Biochemist: An exposed phenylalanine on a β-strand is the most distinctive feature of this site, and the two helices of a small designed protein close around it. The target is ribosome-binding factor A from bacteria, a protein that helps the small ribosomal subunit mature. Here are the two chains.

Target sequence: MKISERSQKLAHVIQSQLPALVDKFTTPNQVGFLTVSAVEVSGDLGVADIFVNTIGGPKDYIKYLAKIAPKLQHEIAKIVQTRRVCRFRFVENQAPAYVRKIQDKFED

Starting design: HEEEGEEGEDRRIRRMLLRMLRAKISLSYNIAEEASRDGSEEGRRTARLYTEWFKHYVKTYKIVLAL

The predicted pose of the binder on its target:
């Protein structure tokens, strides 16, 4: 399997499996409803950029995700049956306007 | 018709979120119920955790429905 295929398959696994893992290891007060819009794994499999938003999470949810990233990496490594996976880097991107309306209702 | 742009995208996002939230509500409820029958301390902790997720997803679902 070529390196580009491995990075794409890893990105798909992260995008599909990460939200449930986050729920398992966190509470709504720590991260809220986490959505993953994209995952980009580097060609050398060293880093995964994970683009996220939250509904109902605190402003600092990204810092909390970063604190538990090693645990999330360990769990993904078990799913893909490898000793380790790339380093996770969480990046908040702009939510669509509709999602922002939902976020605003949580602050009421 | 001519309203396919931003309003069509909003309807698509709304539909997707409602589907995701229904699945998360069902899953969190089932996990909490099963864990509550376990009788162990780990089971009780899991039940409490997924009850909190259930409540959060229900709240989000109601907000999306209202929009």

How does the starting design hold on?

Structural biologist: The phenylalanine is the target's Phe33. From the binder's helix 1, Leu17, Met20, Leu21 and Lys24 touch it; from helix 2, His56 and Tyr57 do. Beside it, the binder's Trp53 lies over the target's Thr26, Thr27, Pro28, Val31 and Gly32, and hydrogen-bonds to the backbone of Asp23 and Thr26. At the other end, the binder's Ile63, Val64 and Leu67 meet the target helix containing Ile102. All of this, shapes and binding effects alike, is estimated by computer modelling, and no experiment has tested it.

Biochemist: Take the mutant p.Lys24Trp first. Lys24 sits late in the binder's helix 1, makes a salt bridge with the target's Asp23 and rests against Phe33. What does tryptophan do there?

Structural biologist: Predicted affinity falls sharply. The model finds no trustworthy placement for the mutant, so no new contacts can be read. A likely reason is charge: tryptophan is neutral and cannot pair with the acidic Asp23. The starting design remains the working design.

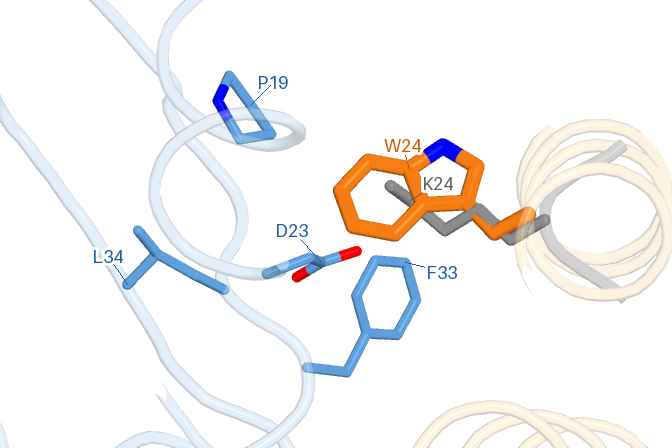
Close-up of p.Lys24Trp laid onto the earlier design's pose, with the target's Pro19, Asp23, Phe33 and Leu34; the old side chain is gray, the new one orange and the target's residues blue. Each close-up shows one of several predicted models, with close polar atoms joined by dashes; the description keeps to bonds found in a majority of the models.

Biochemist: The next mutant combines p.Arg14Ala in helix 1 with p.Glu52Gln and p.Lys59His in helix 2. In the binder, Arg14 touches the target's Tyr98, Glu52 its Pro28 and Lys59 its Phe106. How does the trio fare?

Structural biologist: It is computed to be strongly unfavorable, and again the pose is too uncertain to show what the new side chains touch. Alanine is much shorter than arginine and may cover Tyr98 less well, but the three mutations cannot be separated. The working design is unchanged.

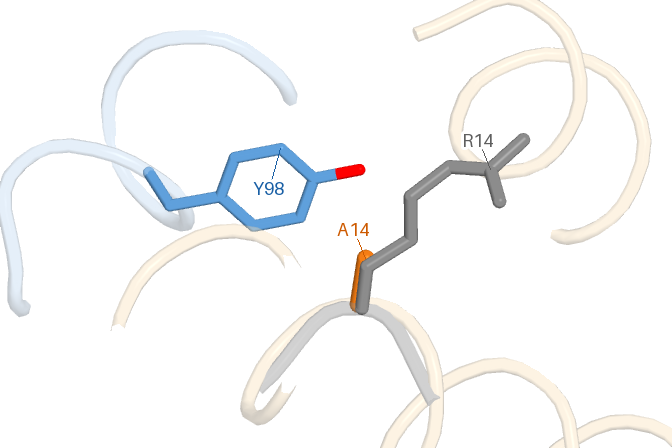
Close-up of p.Arg14Ala laid onto the earlier design's pose, with the target's Tyr98.

Biochemist: Back to binder position 24, where the lysine pairs with Asp23 and touches Phe33. What about p.Lys24Arg?

Structural biologist: This one is a predicted gain, and it becomes the working design. Arg24 touches the target's Pro19 and Phe33, and its side chain hydrogen-bonds to the backbone of Leu34. The salt bridge with Asp23 is gone from the model, though a positive charge stays nearby. Arginine's longer, hydrogen-bonding side chain probably helps. The binder's Met20 also gains Thr35, and its Tyr50 now touches Asp23 and hydrogen-bonds to the backbone of the target's own Lys24. In exchange, the binder's Leu17 loses Tyr98 and its Ile63 loses Ile102.

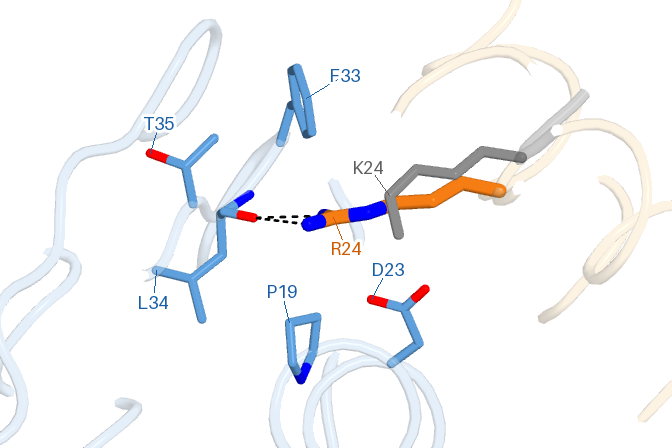
Close-up of p.Lys24Arg with the target's Pro19, Asp23, Phe33, Leu34 and Thr35.

Biochemist: Near the start of helix 1, the binder's Asp10 lies against the target's Tyr98. Does p.Asp10Ala matter?

Structural biologist: Hardly: predicted affinity stays about the same, so the mutation is not carried forward. Ala10 still touches Tyr98, while the binder's Tyr50 loses its hydrogen bond to the backbone of the target's Lys24. The acid's charge seems to contribute little here.

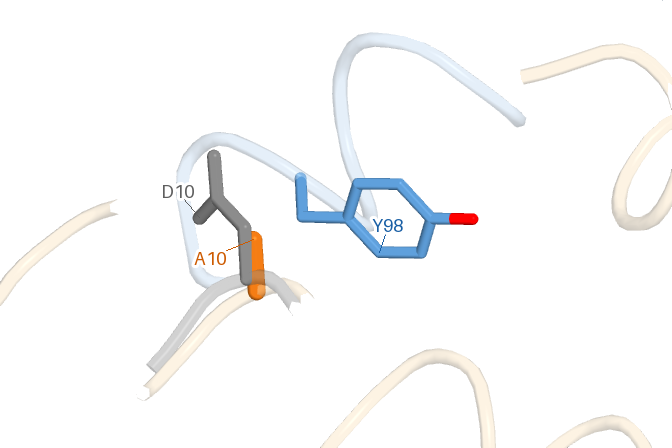
Close-up of p.Asp10Ala with the target's Tyr98.

Biochemist: Now three mutations in helix 2: p.Leu49Ile, p.Lys59Met and p.Thr60Trp. In the working design, the binder's Leu49 touches Thr27, Lys59 touches Phe106, and Thr60 touches Phe33 and Phe106. What happens?

Structural biologist: The modelled interface deteriorates, so the working design stays. Trp60 reaches Phe33, Ile55 and Phe106, but Ile49 makes only slight contact with Asp23, and Met59 has no lasting contact. Among the neighbours, the binder's Leu17 regains Tyr98, while Trp53 loses Gly32, Ile63 loses Lys105 and Val64 loses Ile102. The bulky tryptophan may gain its contacts at its neighbours' expense, though no single mutation can be blamed.

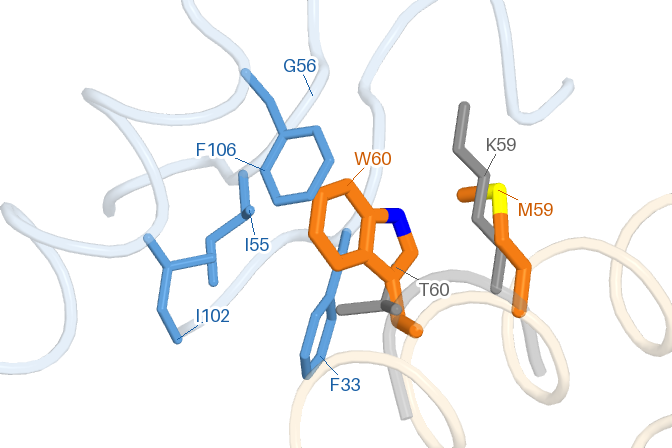
Close-up of p.Thr60Trp and p.Lys59Met with the target's Phe33, Ile55, Gly56, Ile102 and Phe106.

Biochemist: Tyr50 in the binder's helix 2 touches Asp23 and hydrogen-bonds to the backbone of the target's Lys24. What does p.Tyr50Asn do?

Structural biologist: It brings a large predicted loss. Asn50 keeps no stable contact with the target. The binder's Arg24 forms a salt bridge with Asp23 but gives up its hydrogen bond to the Leu34 backbone, and Met20 loses Thr35. Leu17 regains Tyr98 and Ile63 regains Ile102, yet these don't make up the difference. Asparagine is smaller and has no aromatic ring, which probably leaves this spot poorly filled. The working design keeps Tyr50.

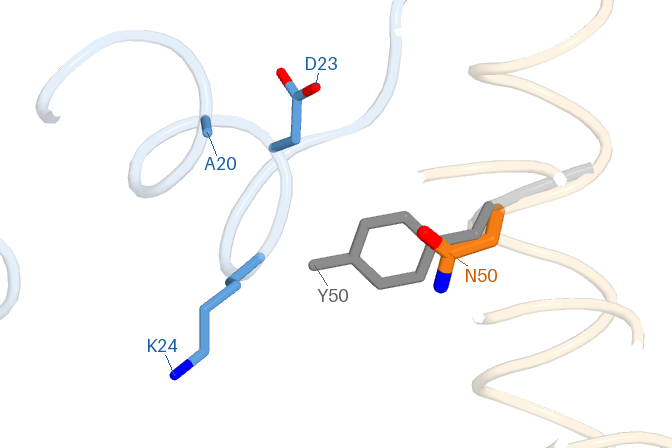
Close-up of p.Tyr50Asn with the target's Ala20, Asp23 and Lys24.

Biochemist: And p.Tyr50Gln, a longer amide replacing the same contacts with Asp23 and the Lys24 backbone?

Structural biologist: Predicted affinity falls here too, though less than with asparagine. Gln50 makes only a glancing contact with Asp23. Its extra length may recover a little, but it still lacks the ring. Tyr50 stays.

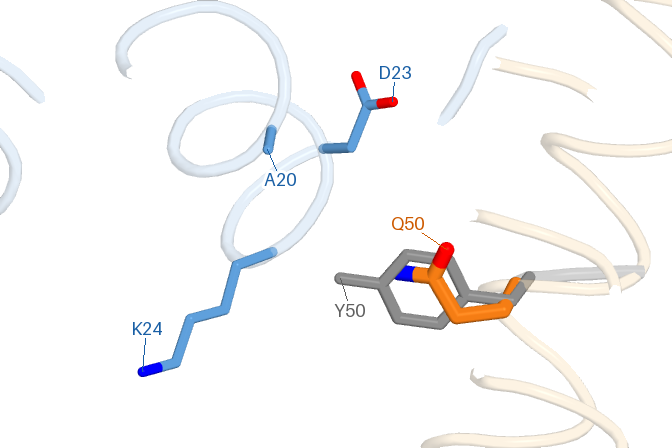
Close-up of p.Tyr50Gln with the target's Ala20, Asp23 and Lys24.

Biochemist: The next mutant carries p.Asp10Leu and p.Ile13Val in helix 1, and p.Tyr57Ser in helix 2. The binder's Asp10 touches Tyr98, and Ile13 touches Pro96 and Tyr98. Tyr57 hydrogen-bonds to Asp23 and also lies against Asp23 and Phe33. What is the result?

Structural biologist: A large predicted loss, with no dependable pose from which to read contacts. Serine is far smaller than tyrosine and has no ring to set against Phe33, which may be part of the cause. With three mutations together, that remains a guess, and the working design is unchanged.

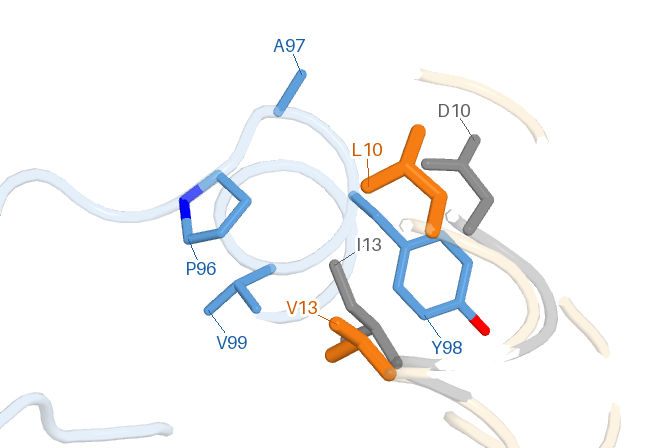
Close-up of p.Ile13Val and p.Asp10Leu laid onto the earlier design's pose, with the target's Pro96, Ala97, Tyr98 and Val99.

Biochemist: Another trio: p.Leu21Tyr, p.Arg24Pro and p.Leu67Ala. The binder's Leu21 touches Phe33. Arg24 touches Pro19 and Phe33 and hydrogen-bonds to the Leu34 backbone. Leu67, at the binder's end, touches Lys101 and Ile102. What do the predictions say?

Structural biologist: The combination is computed to be highly unfavorable, and the model cannot place it reliably. Proline tends to disrupt helices and lacks arginine's charge, so p.Arg24Pro is a plausible culprit, but the other two are not cleared. The working design stands.

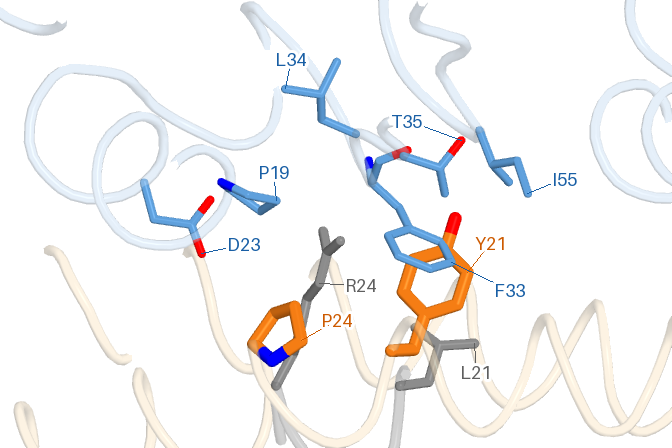
Close-up of p.Arg24Pro and p.Leu21Tyr laid onto the earlier design's pose, with the target's Pro19, Asp23, Phe33, Leu34, Thr35 and Ile55.

Biochemist: What of p.Leu21Ile with p.Lys59Leu and p.Ile63His? The binder's Leu21 touches Phe33, Lys59 touches Phe106, and Ile63 touches Lys105 and Phe106.

Structural biologist: Predicted affinity drops steeply, even though all three new side chains keep the contacts of the old ones. The visible damage is elsewhere: the binder's Leu17 and Arg24 lose Phe33, and Arg24 loses its hydrogen bond to the Leu34 backbone. Leu17 does gain Tyr98, Leu67 gains Lys105, and the backbone of Val64 hydrogen-bonds to Tyr98. The weaker hold on Phe33 may explain the loss, but not which mutation causes it. Nothing is carried forward.

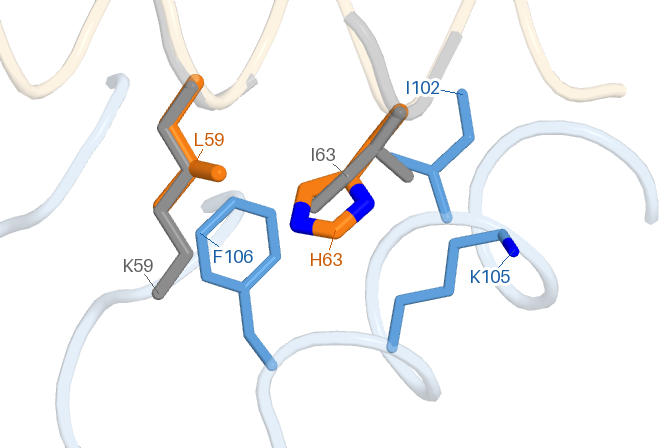
Close-up of p.Ile63His and p.Lys59Leu with the target's Ile102, Lys105 and Phe106.

Biochemist: Now p.Tyr57Glu alone. The binder's Tyr57 hydrogen-bonds to Asp23 and touches both Asp23 and Phe33.

Structural biologist: The modelled interface deteriorates badly, and no reliable pose emerges. Glutamate would bring a negative charge close to the acidic Asp23, so repulsion is a likely reason. The working design keeps Tyr57.

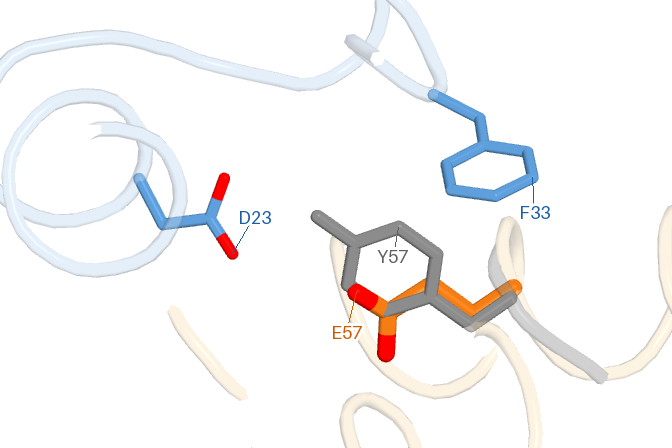
Close-up of p.Tyr57Glu laid onto the earlier design's pose, with the target's Asp23 and Phe33.

Biochemist: Consider p.Asp10Lys, p.Leu27Phe and p.Tyr50Phe together. The binder's Asp10 touches Tyr98, Leu27 only grazes Ala20, and Tyr50 touches Asp23 and hydrogen-bonds to the Lys24 backbone.

Structural biologist: That is a large predicted loss, and the contacts don't explain it. Lys10 still touches Tyr98, Phe27 sits more firmly against Ala20, and Phe50 touches Asp23 and the target's Lys24. The binder's Ile63 and Leu67 even gain Ile102 and Lys105, and the Val64 backbone hydrogen-bonds to Tyr98. Phenylalanine does lack tyrosine's hydroxyl, but the trio hides how much that matters. The working design is unchanged.

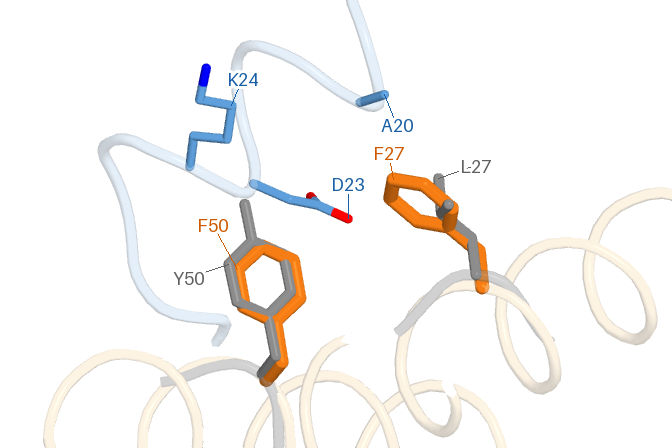
Close-up of p.Tyr50Phe and p.Leu27Phe with the target's Ala20, Asp23 and Lys24.

Biochemist: The next mutant has p.Leu27Ile, p.Leu49Phe and p.Leu67Asp. The binder's Leu27 grazes Ala20, Leu49 touches Thr27, and Leu67 touches Lys101 and Ile102. Where does it land?

Structural biologist: About level with the working design, so it is not adopted. Asp67 forms salt bridges with Lys101 and Lys105, hydrogen-bonds to Tyr98 and touches Ile102. Phe49 moves to Asp23 and the target's Lys24, while Ile27 has no lasting contact. The binder's Leu17 gains Ile55 and Tyr98, but Tyr50 loses both its contacts and Trp53 loses Gly32. An acid suits two lysines, yet those losses may cancel the benefit.

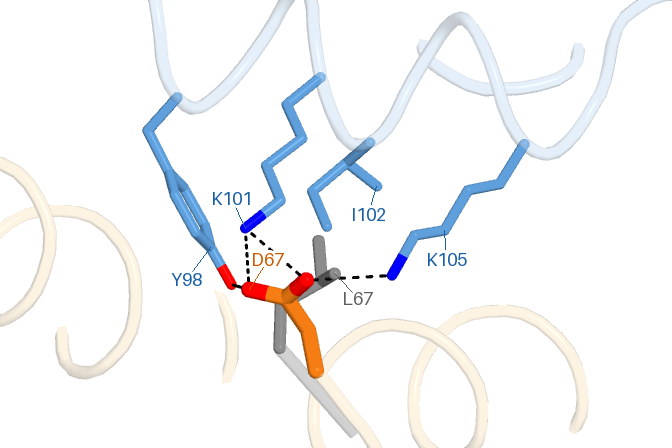
Close-up of p.Leu67Asp with the target's Tyr98, Lys101, Ile102 and Lys105.

Biochemist: In helix 2, the binder's Glu52 touches Pro28. Does p.Glu52Leu change the picture?

Structural biologist: Not noticeably; predicted affinity holds steady. Leu52 still touches Pro28, while the binder's Tyr50 loses its hydrogen bond to the Lys24 backbone. Contact with proline needs no charge, which may be why either residue serves. The working design keeps Glu52.

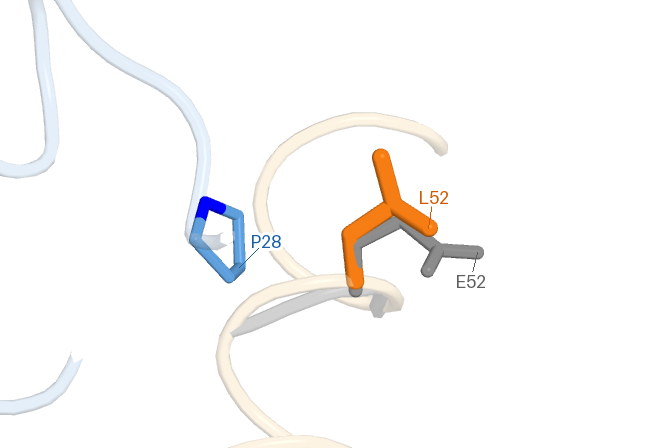
Close-up of p.Glu52Leu with the target's Pro28.

Biochemist: Here p.Asp10Ala returns, joined by p.His56Phe and p.Val64Ile. The binder's Asp10 touches Tyr98 and Val64 touches Ile102. His56 touches Pro28, Gly32, Phe33, Gly56 and Phe106, and hydrogen-bonds to the Phe33 backbone. What does the set do?

Structural biologist: Together they are computed to be favorable, and this mutant becomes the working design. Phe56 keeps Pro28, Gly32 and Phe33, but loses Gly56, Phe106 and the hydrogen bond. Ala10 and Ile64 keep their predecessors' contacts. The binder's Leu17 gains Ile55 and Leu67 gains Lys105, while Trp53 loses Gly32 and Lys59 loses Phe106. Nonpolar, aromatic phenylalanine plausibly suits the surface around Phe33. Since p.Asp10Ala alone is neutral, the gain probably involves p.His56Phe, p.Val64Ile or the combination, but no mutant separates them.

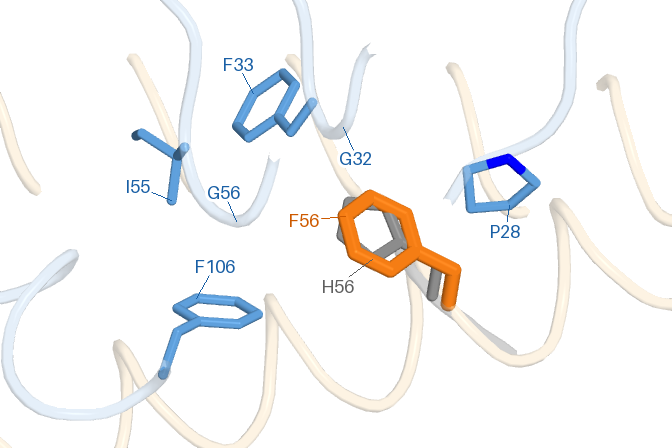
Close-up of p.His56Phe with the target's Pro28, Gly32, Phe33, Ile55, Gly56 and Phe106.

Biochemist: And p.Arg14Glu, which reverses the charge of a binder residue lying against Tyr98?

Structural biologist: Predicted affinity is essentially unchanged, so Arg14 stays. Glu14 also touches Tyr98, and the binder's Leu67 gains contact with it. Tyr98 is uncharged, which may be why either sign is tolerated.

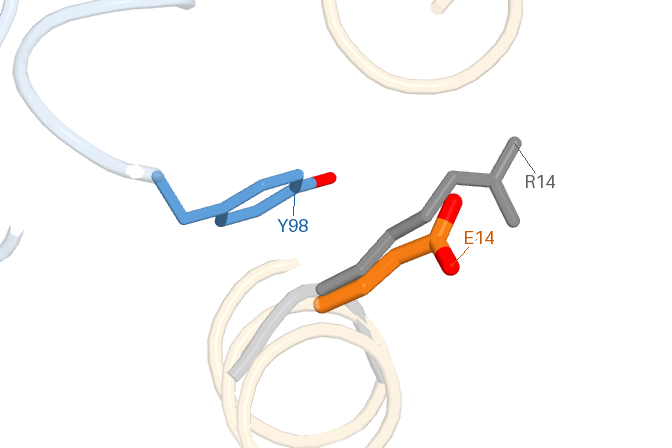
Close-up of p.Arg14Glu with the target's Tyr98.

Biochemist: So which design comes out best overall?

Structural biologist: The one carrying p.Asp10Ala, p.Lys24Arg, p.His56Phe and p.Val64Ile. Its predicted gain over the starting design is large, and its modelled interface is confident.

Final design: HEEEGEEGEARRIRRMLLRMLRARISLSYNIAEEASRDGSEEGRRTARLYTEWFKFYVKTYKIILAL

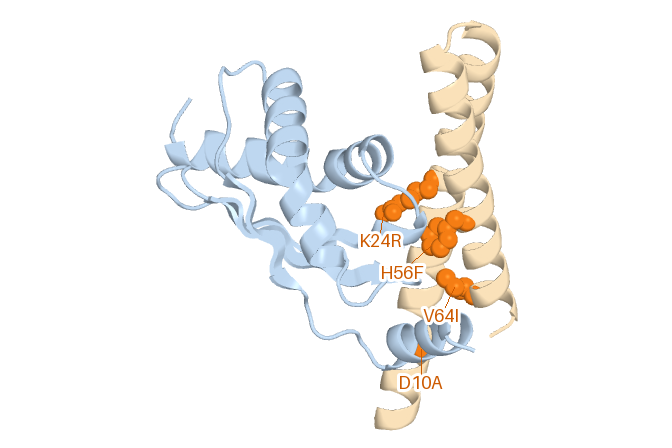
The whole final complex, with the target pale blue, the binder pale orange, and the side chains that differ from the start shown as orange spheres.

Biochemist: What does this target want from a binder?

Structural biologist: Above all, the predictions favor a nonpolar cluster around the target's Phe33. The binder's Leu17, Met20, Leu21, Phe56 and Tyr57 supply it, with Trp53 alongside over Thr26 to Pro28 and Val31. Trp53 and Met20 are never varied, so their importance is inferred from contacts alone. Both replacements of Leu21 sit in losing groups, which is a reason for caution rather than proof.

Biochemist: And near Asp23?

Structural biologist: Position 24 has the clearest preference: arginine over lysine, and either over tryptophan. At position 57, the predictions favor tyrosine and warn against glutamate, which adds an acid beside an acid. At position 50 they favor tyrosine over asparagine or glutamine. Phenylalanine there is tested only within a losing trio, and the final model shows no stable contact for Tyr50, so its role remains unclear.

Biochemist: Where is there freedom?

Structural biologist: Around Tyr98 and Pro28. Position 10 accepts alanine, position 14 accepts either charge, and position 52 accepts leucine. Toward Ile102, Lys105 and Phe106, the final design uses nonpolar Ile63, Ile64 and Leu67. An aspartate at 67 can pair with the lysines, but its group shows no net gain. Changes at 59, 60 and 63 appear only in losing groups, so the cautious choice is to leave those positions alone until each is tested singly.